The target was an HPr domain-containing protein from Paenibacillus, possibly a single domain of it. Its site combined a largely hydrophobic helical surface with more polar strands and adjoining loops.

Target sequence: MKSHEFVIHSEVSRDDLIAVFQKATHFTSDIQIYFDHHFIEHAVDAKSLVGVMLVPVDSGTKIRIEAKGDDEEEALSFIIQLLEACK

Starting minibinder, 91 residues: MSEIRRKIKELEKKGIRGDLIRYFIKGFALALKYAPEGMRERVIEEAKRYVRRNFKPKSAKDVIEIVEIAYELAKLYMLFSDEFEREIAKL

Folding the sequences together gives this model.
């Protein structure tokens, strides 16, 4: 299992979240996204459209991603690239 | 009291904070809006999984009831997003 925690910068869009969902289904790893919203920790599946749409896009939001599987490093790196460093 | 506010109150009686309800309804509505053709039932099942995992209702019956109410609210959001936002601002 690989894990990475970061803070979302501005400019993450709904299209970026849709891209996460679409691409996440191509990895075989289990990909979980954790975040706090109103002081409660939420956990969502990156392969779930409902889950991905709930990931906060506001600048300053802290996100933790866990990937577990044969392609876990590739999966984690891809999602970090989409969410952390959008440019 | 509007239908939107009444349904949100029903969810609050099941122990879910109103701000979490509003947040969830928006995400559910967006997922339904962007869902590929034929994925609606999968989106509903994913919503049930989310509710079970993150809201942790006391029973499986409560999960089903919460998602049924939330689905109706998400449909209303998709049709009347400006009115929906105005109604929840009154809460």
């Amino acid at each position: 299992m690989k894990s990475h925690e970061f803070v979302i910068h501005s400019e993450v869009s709904r299209d970026d979240l849709i891209a996460v969902f679409q691409k996440a289904t191509h990895f075989t790893s289990d990909i979980q996204i954790y975040f706090d919203h109103h002081f409660i920790e939420h956990a969502v599946d990156a392969k779930s459209l409902v889950g991905v749409m709930l990931v906060p896009v506001d600048s300053g939001t802290k996100i933790r991603i866990e990937a577990k599987g044969d392609d876990e490093e590739e999966a984690l790196s891809f999602i970090i690239q989409l969410l952390e460093a959008c440019k | 009291m509007s239908e939107i506010r009444r349904k949100i109150k029903e969810l609050e009686k099941k122990g879910i904070r109103g701000d979490l309800i509003r947040y969830f309804i928006k995400g559910f509505a967006l997922a339904l809006k962007y869902a590929p053709e034929g994925m609606r039932e999968r989106v509903i099942e994913e919503a049930k999984r989310y509710v079970r995992r993150n809201f942790k209702p006391k029973s499986a019956k409560d999960v089903i009831e919460i998602v049924e109410i939330a689905y109706e609210l998400a449909k209303l959001y998709m049709l009347f997003s400006d009115e929906f936002e105005r109604e929840i601002a009154k809460l």

All structures and binding effects described here came from computation rather than experiment. Each design was made by mutating the best binder so far, called the incumbent.

For the design with tyrosine 23 to glutamine, glutamate 46 to lysine and arginine 53 to tryptophan, binding probably deteriorated sharply. Tyr23 had packed against target Phe35, His37 and Leu54, while Glu46 and Arg53 had hydrogen-bonded to target Ser48 and Gln32, respectively. No reliable pose emerged, so any of these changes could have been responsible.

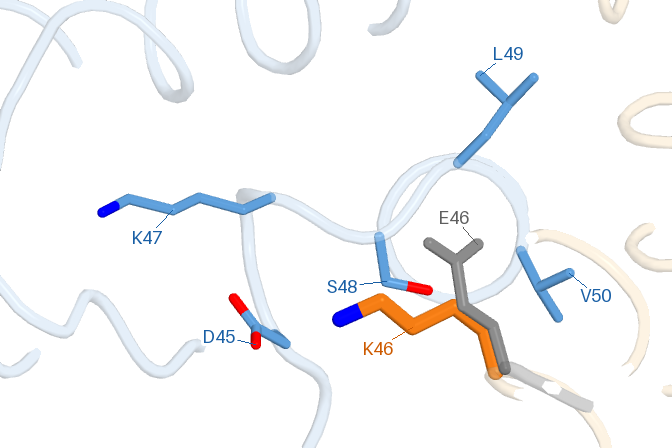
Glutamate 46 to lysine, overlaid on the earlier pose near target Ser48 and Leu49, with the old side chain gray, the new one orange and target residues blue. These views use one predicted model apiece and draw its polar contacts as dashes; a bond that most other predictions lack is treated as absent in the text.

With tyrosine 23 to phenylalanine and glycine 27 to alanine, both in helix 2, the binder likely ranked far above the incumbent. Phe23 kept the aromatic packing but gave up a hydrogen bond to the backbone of target Leu54. Ala27 rested against target Met53 and Leu54, which glycine had only grazed, suggesting that its methyl filled a hydrophobic gap. Both mutations were carried forward.

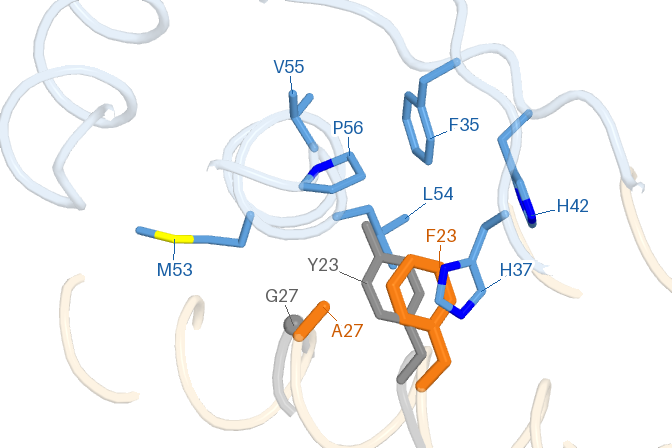
Tyrosine 23 to phenylalanine and glycine 27 to alanine, near target Phe35, His37, Met53 and Leu54.

Under phenylalanine 28 to tryptophan and leucine 30 to valine, predicted affinity fell steeply. Phe28 had brushed target Val50, and Leu30 had lain against target Arg14 and Met53. The design could not be placed confidently; tryptophan may have crowded the interface, or valine fallen short.

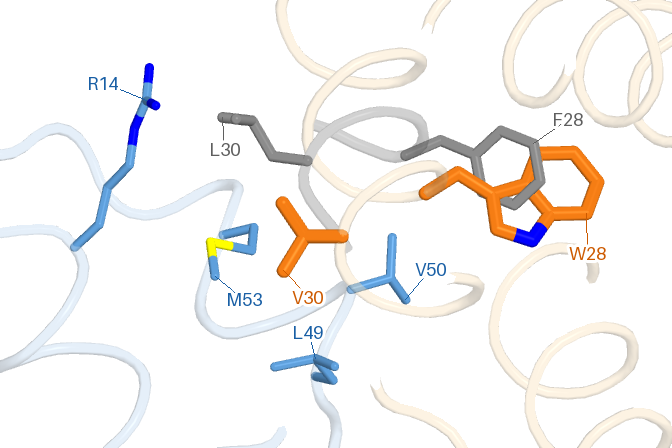
Phenylalanine 28 to tryptophan and leucine 30 to valine, overlaid on the earlier pose near target Arg14, Val50 and Met53.

Were phenylalanine 24 to tyrosine and alanine 35 to tryptophan adopted, the target was expected to be held more weakly. Tyr24 left target Val50 and hydrogen-bonded to target His42, which lost its bond to binder Tyr50. Trp35, in a loop, reached target Phe21 and Leu49, while binder Met39 lost its hold on that phenylalanine. The new contacts apparently displaced existing ones.

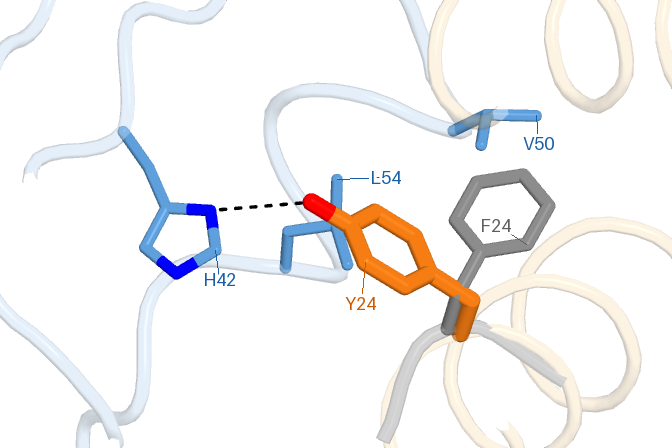
Phenylalanine 24 to tyrosine, near target His42, Val50 and Leu54.

The design with arginine 17 to isoleucine and phenylalanine 24 to threonine was predicted to bind far more weakly than the incumbent. Its pose was uncertain. An isoleucine side chain could not replace the hydrogen bond from loop residue Arg17 to the backbone of target His38, and threonine offered less surface to target Val50 and Leu54.

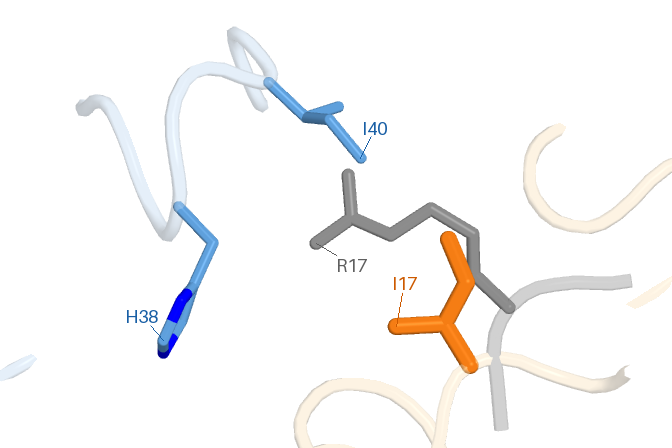
Arginine 17 to isoleucine, near target His38 and Ile40.

For alanine 35 to glycine, glutamate 46 to histidine and arginine 53 to glutamate, binding probably worsened greatly. No dependable complex resulted. Of the three original residues, only Glu46 in helix 3 had made firm contact, so losing its hydrogen bond to target Ser48 was one plausible cause.

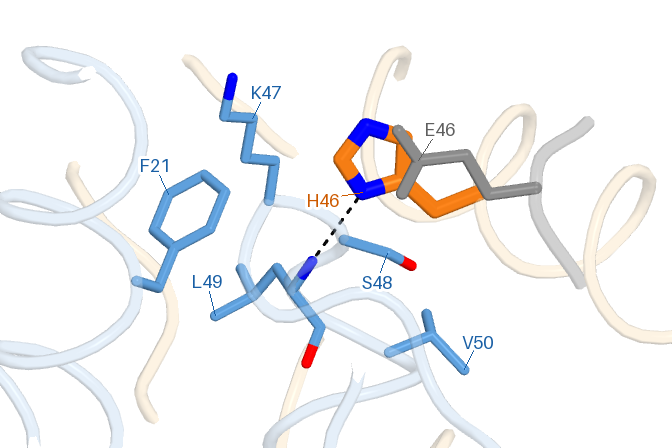
Glutamate 46 to histidine, near target Ser48, Leu49 and Val50.

With tyrosine 34 to leucine and tyrosine 50 to phenylalanine, the binder likely ranked far below the incumbent. Tyr34 had covered target Ile18 and Met53, and Tyr50 had hydrogen-bonded to target His42. Removing the Tyr50 hydroxyl may have mattered, although there was no trustworthy pose to inspect.

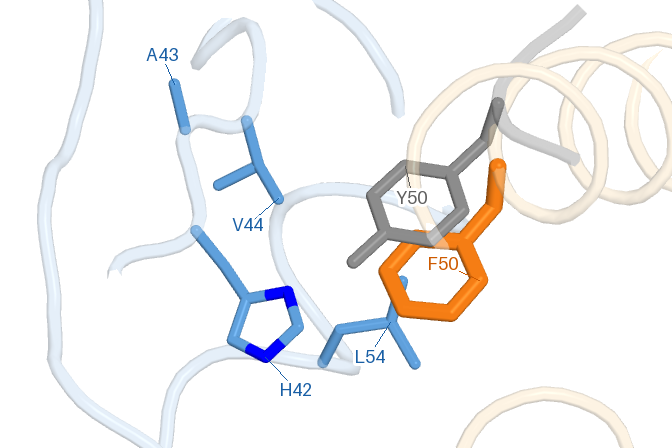
Tyrosine 50 to phenylalanine, near target His42, Val44 and Leu54.

Under phenylalanine 24 to tyrosine and methionine 39 to phenylalanine, computed affinity held about steady, and the incumbent stayed. Tyr24 again took over from Tyr50 in bonding to target His42, and binder Phe39 met target Phe21 as methionine had. These seemingly even exchanges hinted that Trp35 had caused the earlier decline alongside Tyr24.

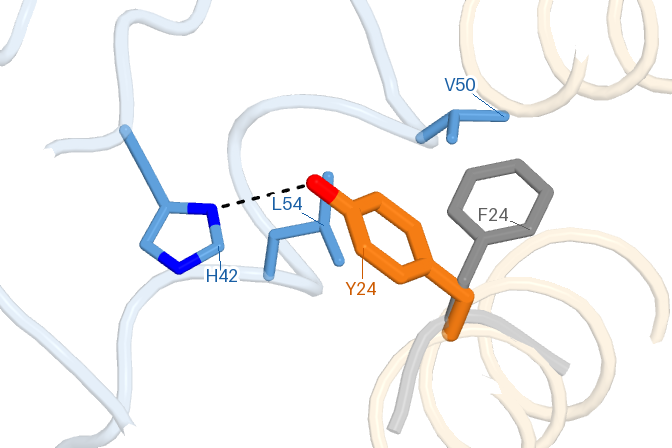
Phenylalanine 24 to tyrosine, beside target His42, Val50 and Leu54.

Were alanine 35 to serine and arginine 53 to methionine adopted, the predicted hold on the target would be far weaker. Ser35, like alanine, skimmed target Leu49, while the methionine lost arginine's faint contact with target Gln32 and Ala43. These small differences did not explain so large a drop.

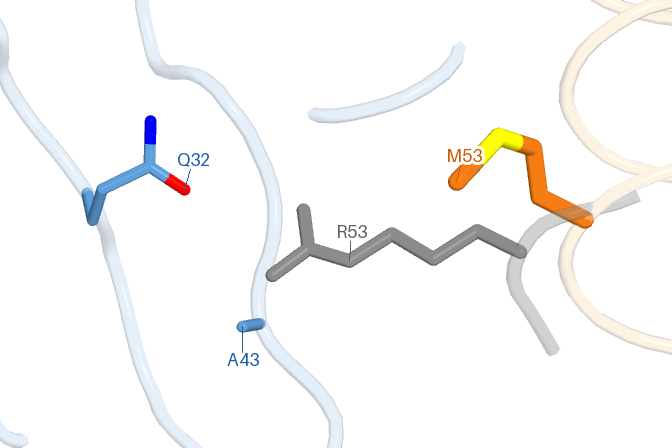
Arginine 53 to methionine, near target Gln32 and Ala43.

The design with glutamate 12 to leucine, tyrosine 34 to leucine and phenylalanine 55 to leucine was expected to bind more strongly than the incumbent. Leu12, in helix 1, made no lasting target contact; Leu34 kept target Ile18 but lost target Met53; and Leu55 just reached target Ile40. Binder Phe23 and Asn54 gained packing against target His42, perhaps through a subtle resettling. No single mutation could be credited, and all three were carried forward. The tolerance of Leu34 here also cast suspicion on Phe50 in the earlier pairing.

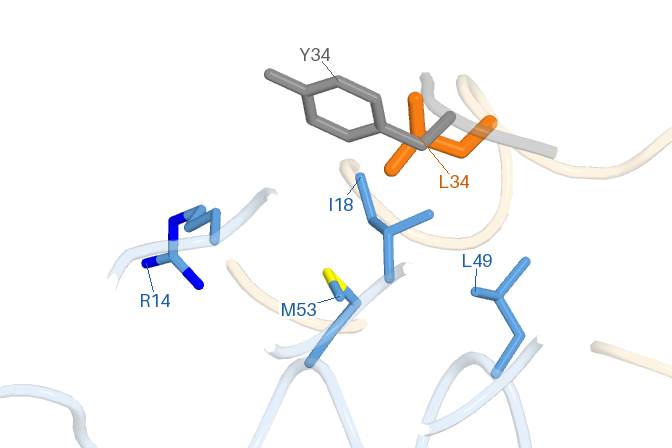
Tyrosine 34 to leucine, near target Ile18 and Met53.

For arginine 17 to lysine and arginine 53 to glutamate, binding probably deteriorated severely. Lys17 kept the charge but not the hydrogen bond to the backbone of target His38, and Glu53 lost both the bond to target Gln32 and the packing against target Ala43. Arginine's reach and multiple hydrogen-bond donors may have suited both sites.

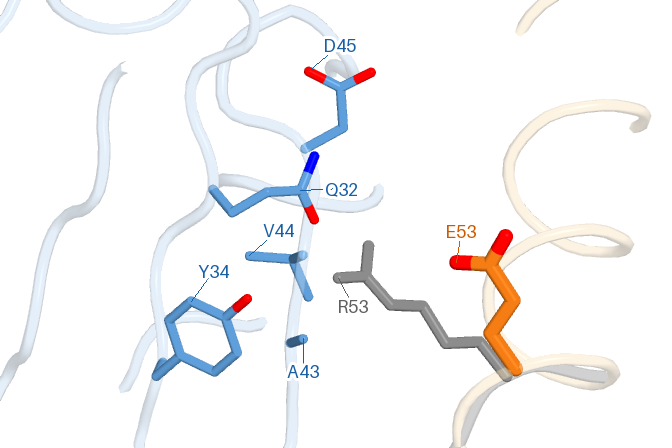
Arginine 53 to glutamate, near target Gln32, Ala43 and Asp45.

With aspartate 19 to tyrosine, alanine 31 to leucine and asparagine 54 to histidine, the binder likely fell far behind the incumbent. Asp19 had hydrogen-bonded to target His38 and Asn54 to the backbone of target Ala43, while Ala31 had sat against target Leu49 and Val50. The bulkier replacements may not have fitted, but their placement was unresolved.

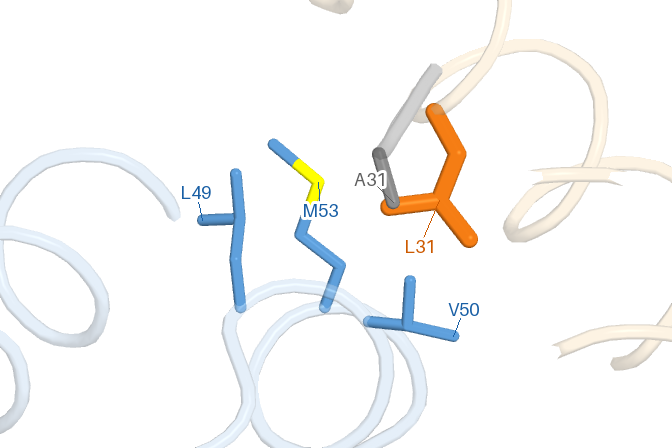
Alanine 31 to leucine, near target Leu49, Val50 and Met53.

Under phenylalanine 23 to tryptophan and alanine 27 to glycine, modelled affinity was essentially unchanged, and neither mutation was kept. Trp23 retained target Phe35, His37 and Leu54 but not target His38 or His42, while Gly27 scarcely met target Met53 and Leu54. The larger ring, or new packing of binder Phe24 against target Leu54, may have offset the missing methyl.

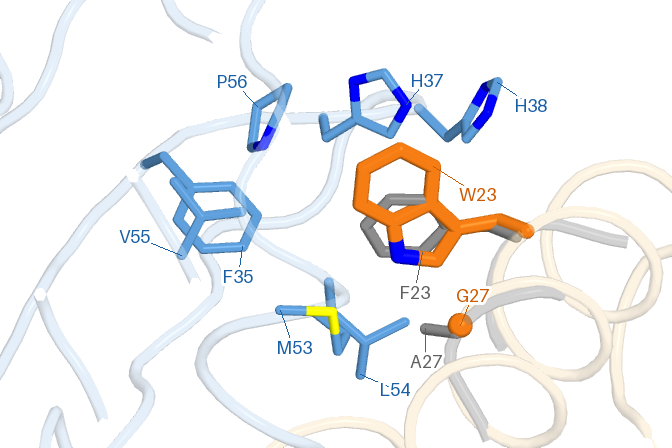
Phenylalanine 23 to tryptophan and alanine 27 to glycine, near target Phe35, His37, Met53 and Leu54.

Were leucine 30 to methionine and arginine 53 to leucine adopted, the target was predicted to be held much more loosely. Met30 kept target Met53 but lost target Arg14. Binder Leu53 lost steady contact altogether, presumably because a shorter, nonpolar side chain could neither reach nor hydrogen-bond to target Gln32.

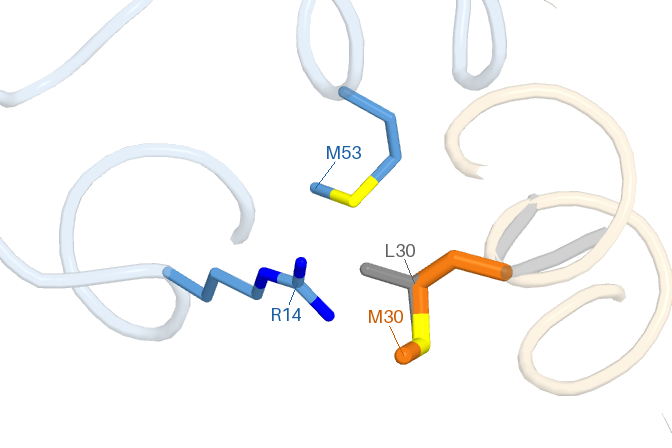
Leucine 30 to methionine, near target Arg14 and Met53.

The design with phenylalanine 23 to leucine and arginine 53 to glutamine was expected to show far weaker binding than the incumbent. Leu23 kept only target His37 and Leu54, losing three aromatic partners that a flat ring probably matched better. Gln53, though polar, found no stable partner, and binder Glu46 and Asn54 lost their hydrogen bonds to the target backbone.

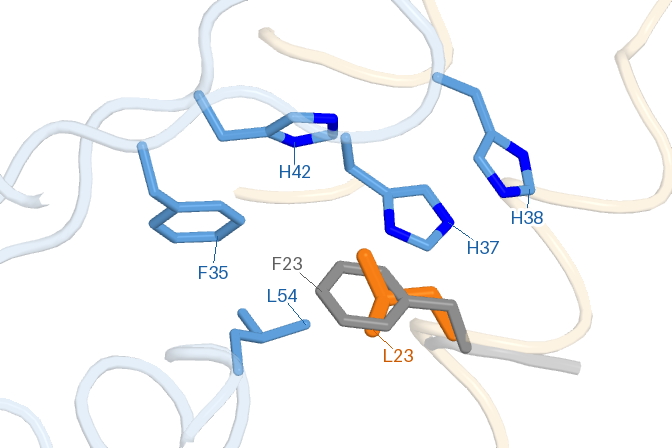
Phenylalanine 23 to leucine, near target Phe35, His37, His38, His42 and Leu54.

For phenylalanine 28 to arginine and valine 43 to alanine, binding probably declined drastically. Phe28 had packed against target Val50, and Val43 had lightly touched target Leu49 and Val50. No convincing pose was found, but adding charge and removing hydrophobic bulk plausibly suited this nonpolar patch poorly.

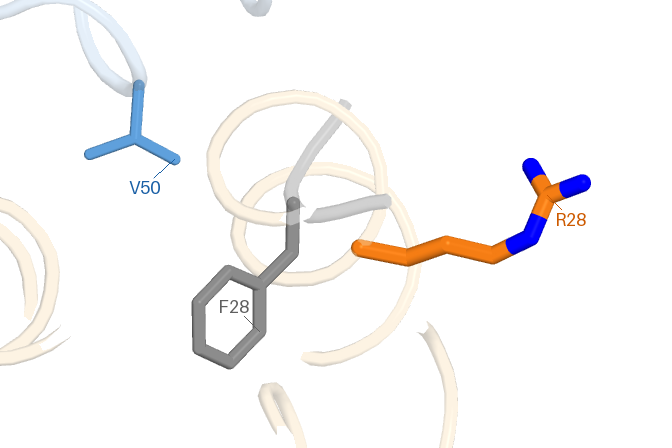
Phenylalanine 28 to arginine, overlaid on the earlier pose near target Val50.

With leucine 20 to threonine, alanine 35 to leucine and tyrosine 50 to glutamine, the binder likely ranked far beneath the incumbent. Leu20 had contacted target His38 and Ile40, Ala35 had been marginal, and Tyr50 had combined its hydrogen bond with packing against target Val44 and Leu54. The pose was doubtful, possibly because the two smaller polar residues gave up that packing.

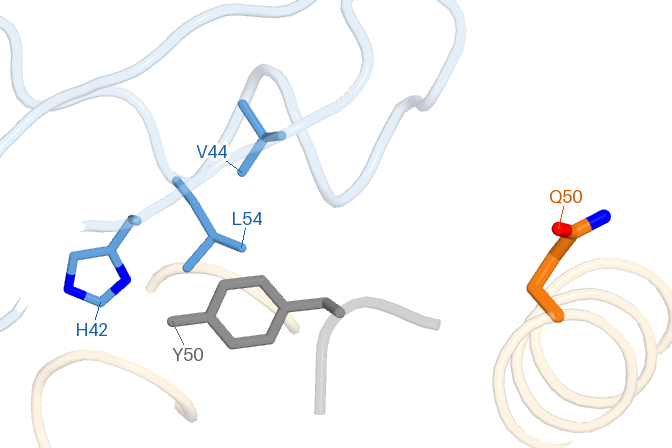
Tyrosine 50 to glutamine, overlaid on the earlier pose near target His42, Val44 and Leu54.

Under leucine 34 to alanine and valine 43 to leucine, predicted affinity rose. Ala34 largely withdrew from target Ile18, but Leu43 settled against target Leu49 and Val50, which valine had hardly reached. Binder Glu46 also gained packing against target Val50 and a hydrogen bond to its backbone. Better coverage of this patch may have outweighed the loss, although the mutations were not tested separately. Both were kept.

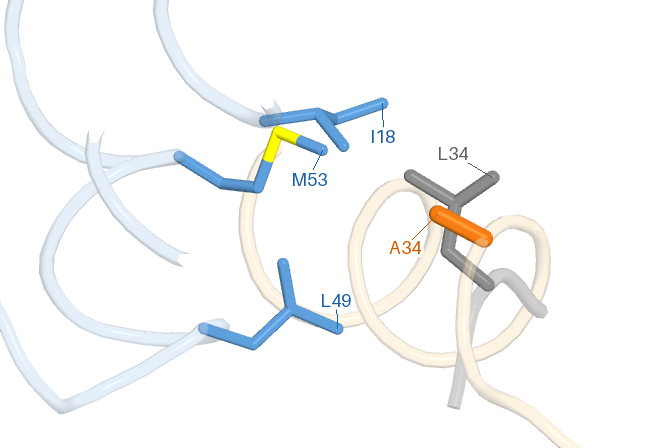
Leucine 34 to alanine, near target Ile18, Leu49 and Met53.

This design was the best overall, with a confidently modelled interface and far better predicted binding than the start, from which it differed by Leu12, Phe23, Ala27, Ala34, Leu43 and Leu55.

Final sequence: MSEIRRKIKELLKKGIRGDLIRFFIKAFALALKAAPEGMRERLIEEAKRYVRRNLKPKSAKDVIEIVEIAYELAKLYMLFSDEFEREIAKL

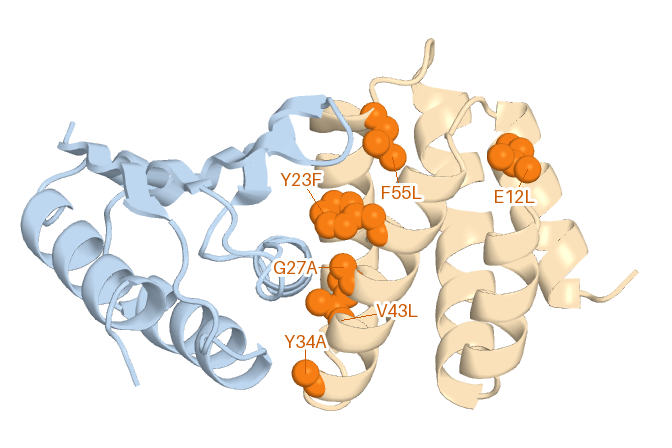
The final complex, with the target pale blue, the binder pale orange and side chains that differ from the start as orange spheres.

The predictions favored a closely fitted hydrophobic center: an aromatic ring at binder position 23 against target Phe35, His37 and Leu54, with small residues at 27 and 31 and leucines at 30 and 43 over target Leu49, Val50, Met53 and Leu54. Position 34 tolerated smaller side chains. Around this center, they favored retaining hydrogen bonds from Arg17 and Asp19 to target His38, from Glu46 to target Ser48 and the adjacent backbone, from Tyr50 to target His42, from Arg53 to target Gln32, and from Asn54 to the backbone of target Ala43.

Because mutations always came in groups, these preferences remained inferences. Still, every design that replaced binder Arg17, Phe28, Leu30, Ala35, Glu46, Tyr50 or Arg53 was predicted to bind worse. The changes to avoid appeared to be reversing the charge of the polar anchors, stripping their hydrogen-bonding groups, and putting polar or charged side chains in place of hydrophobic packing.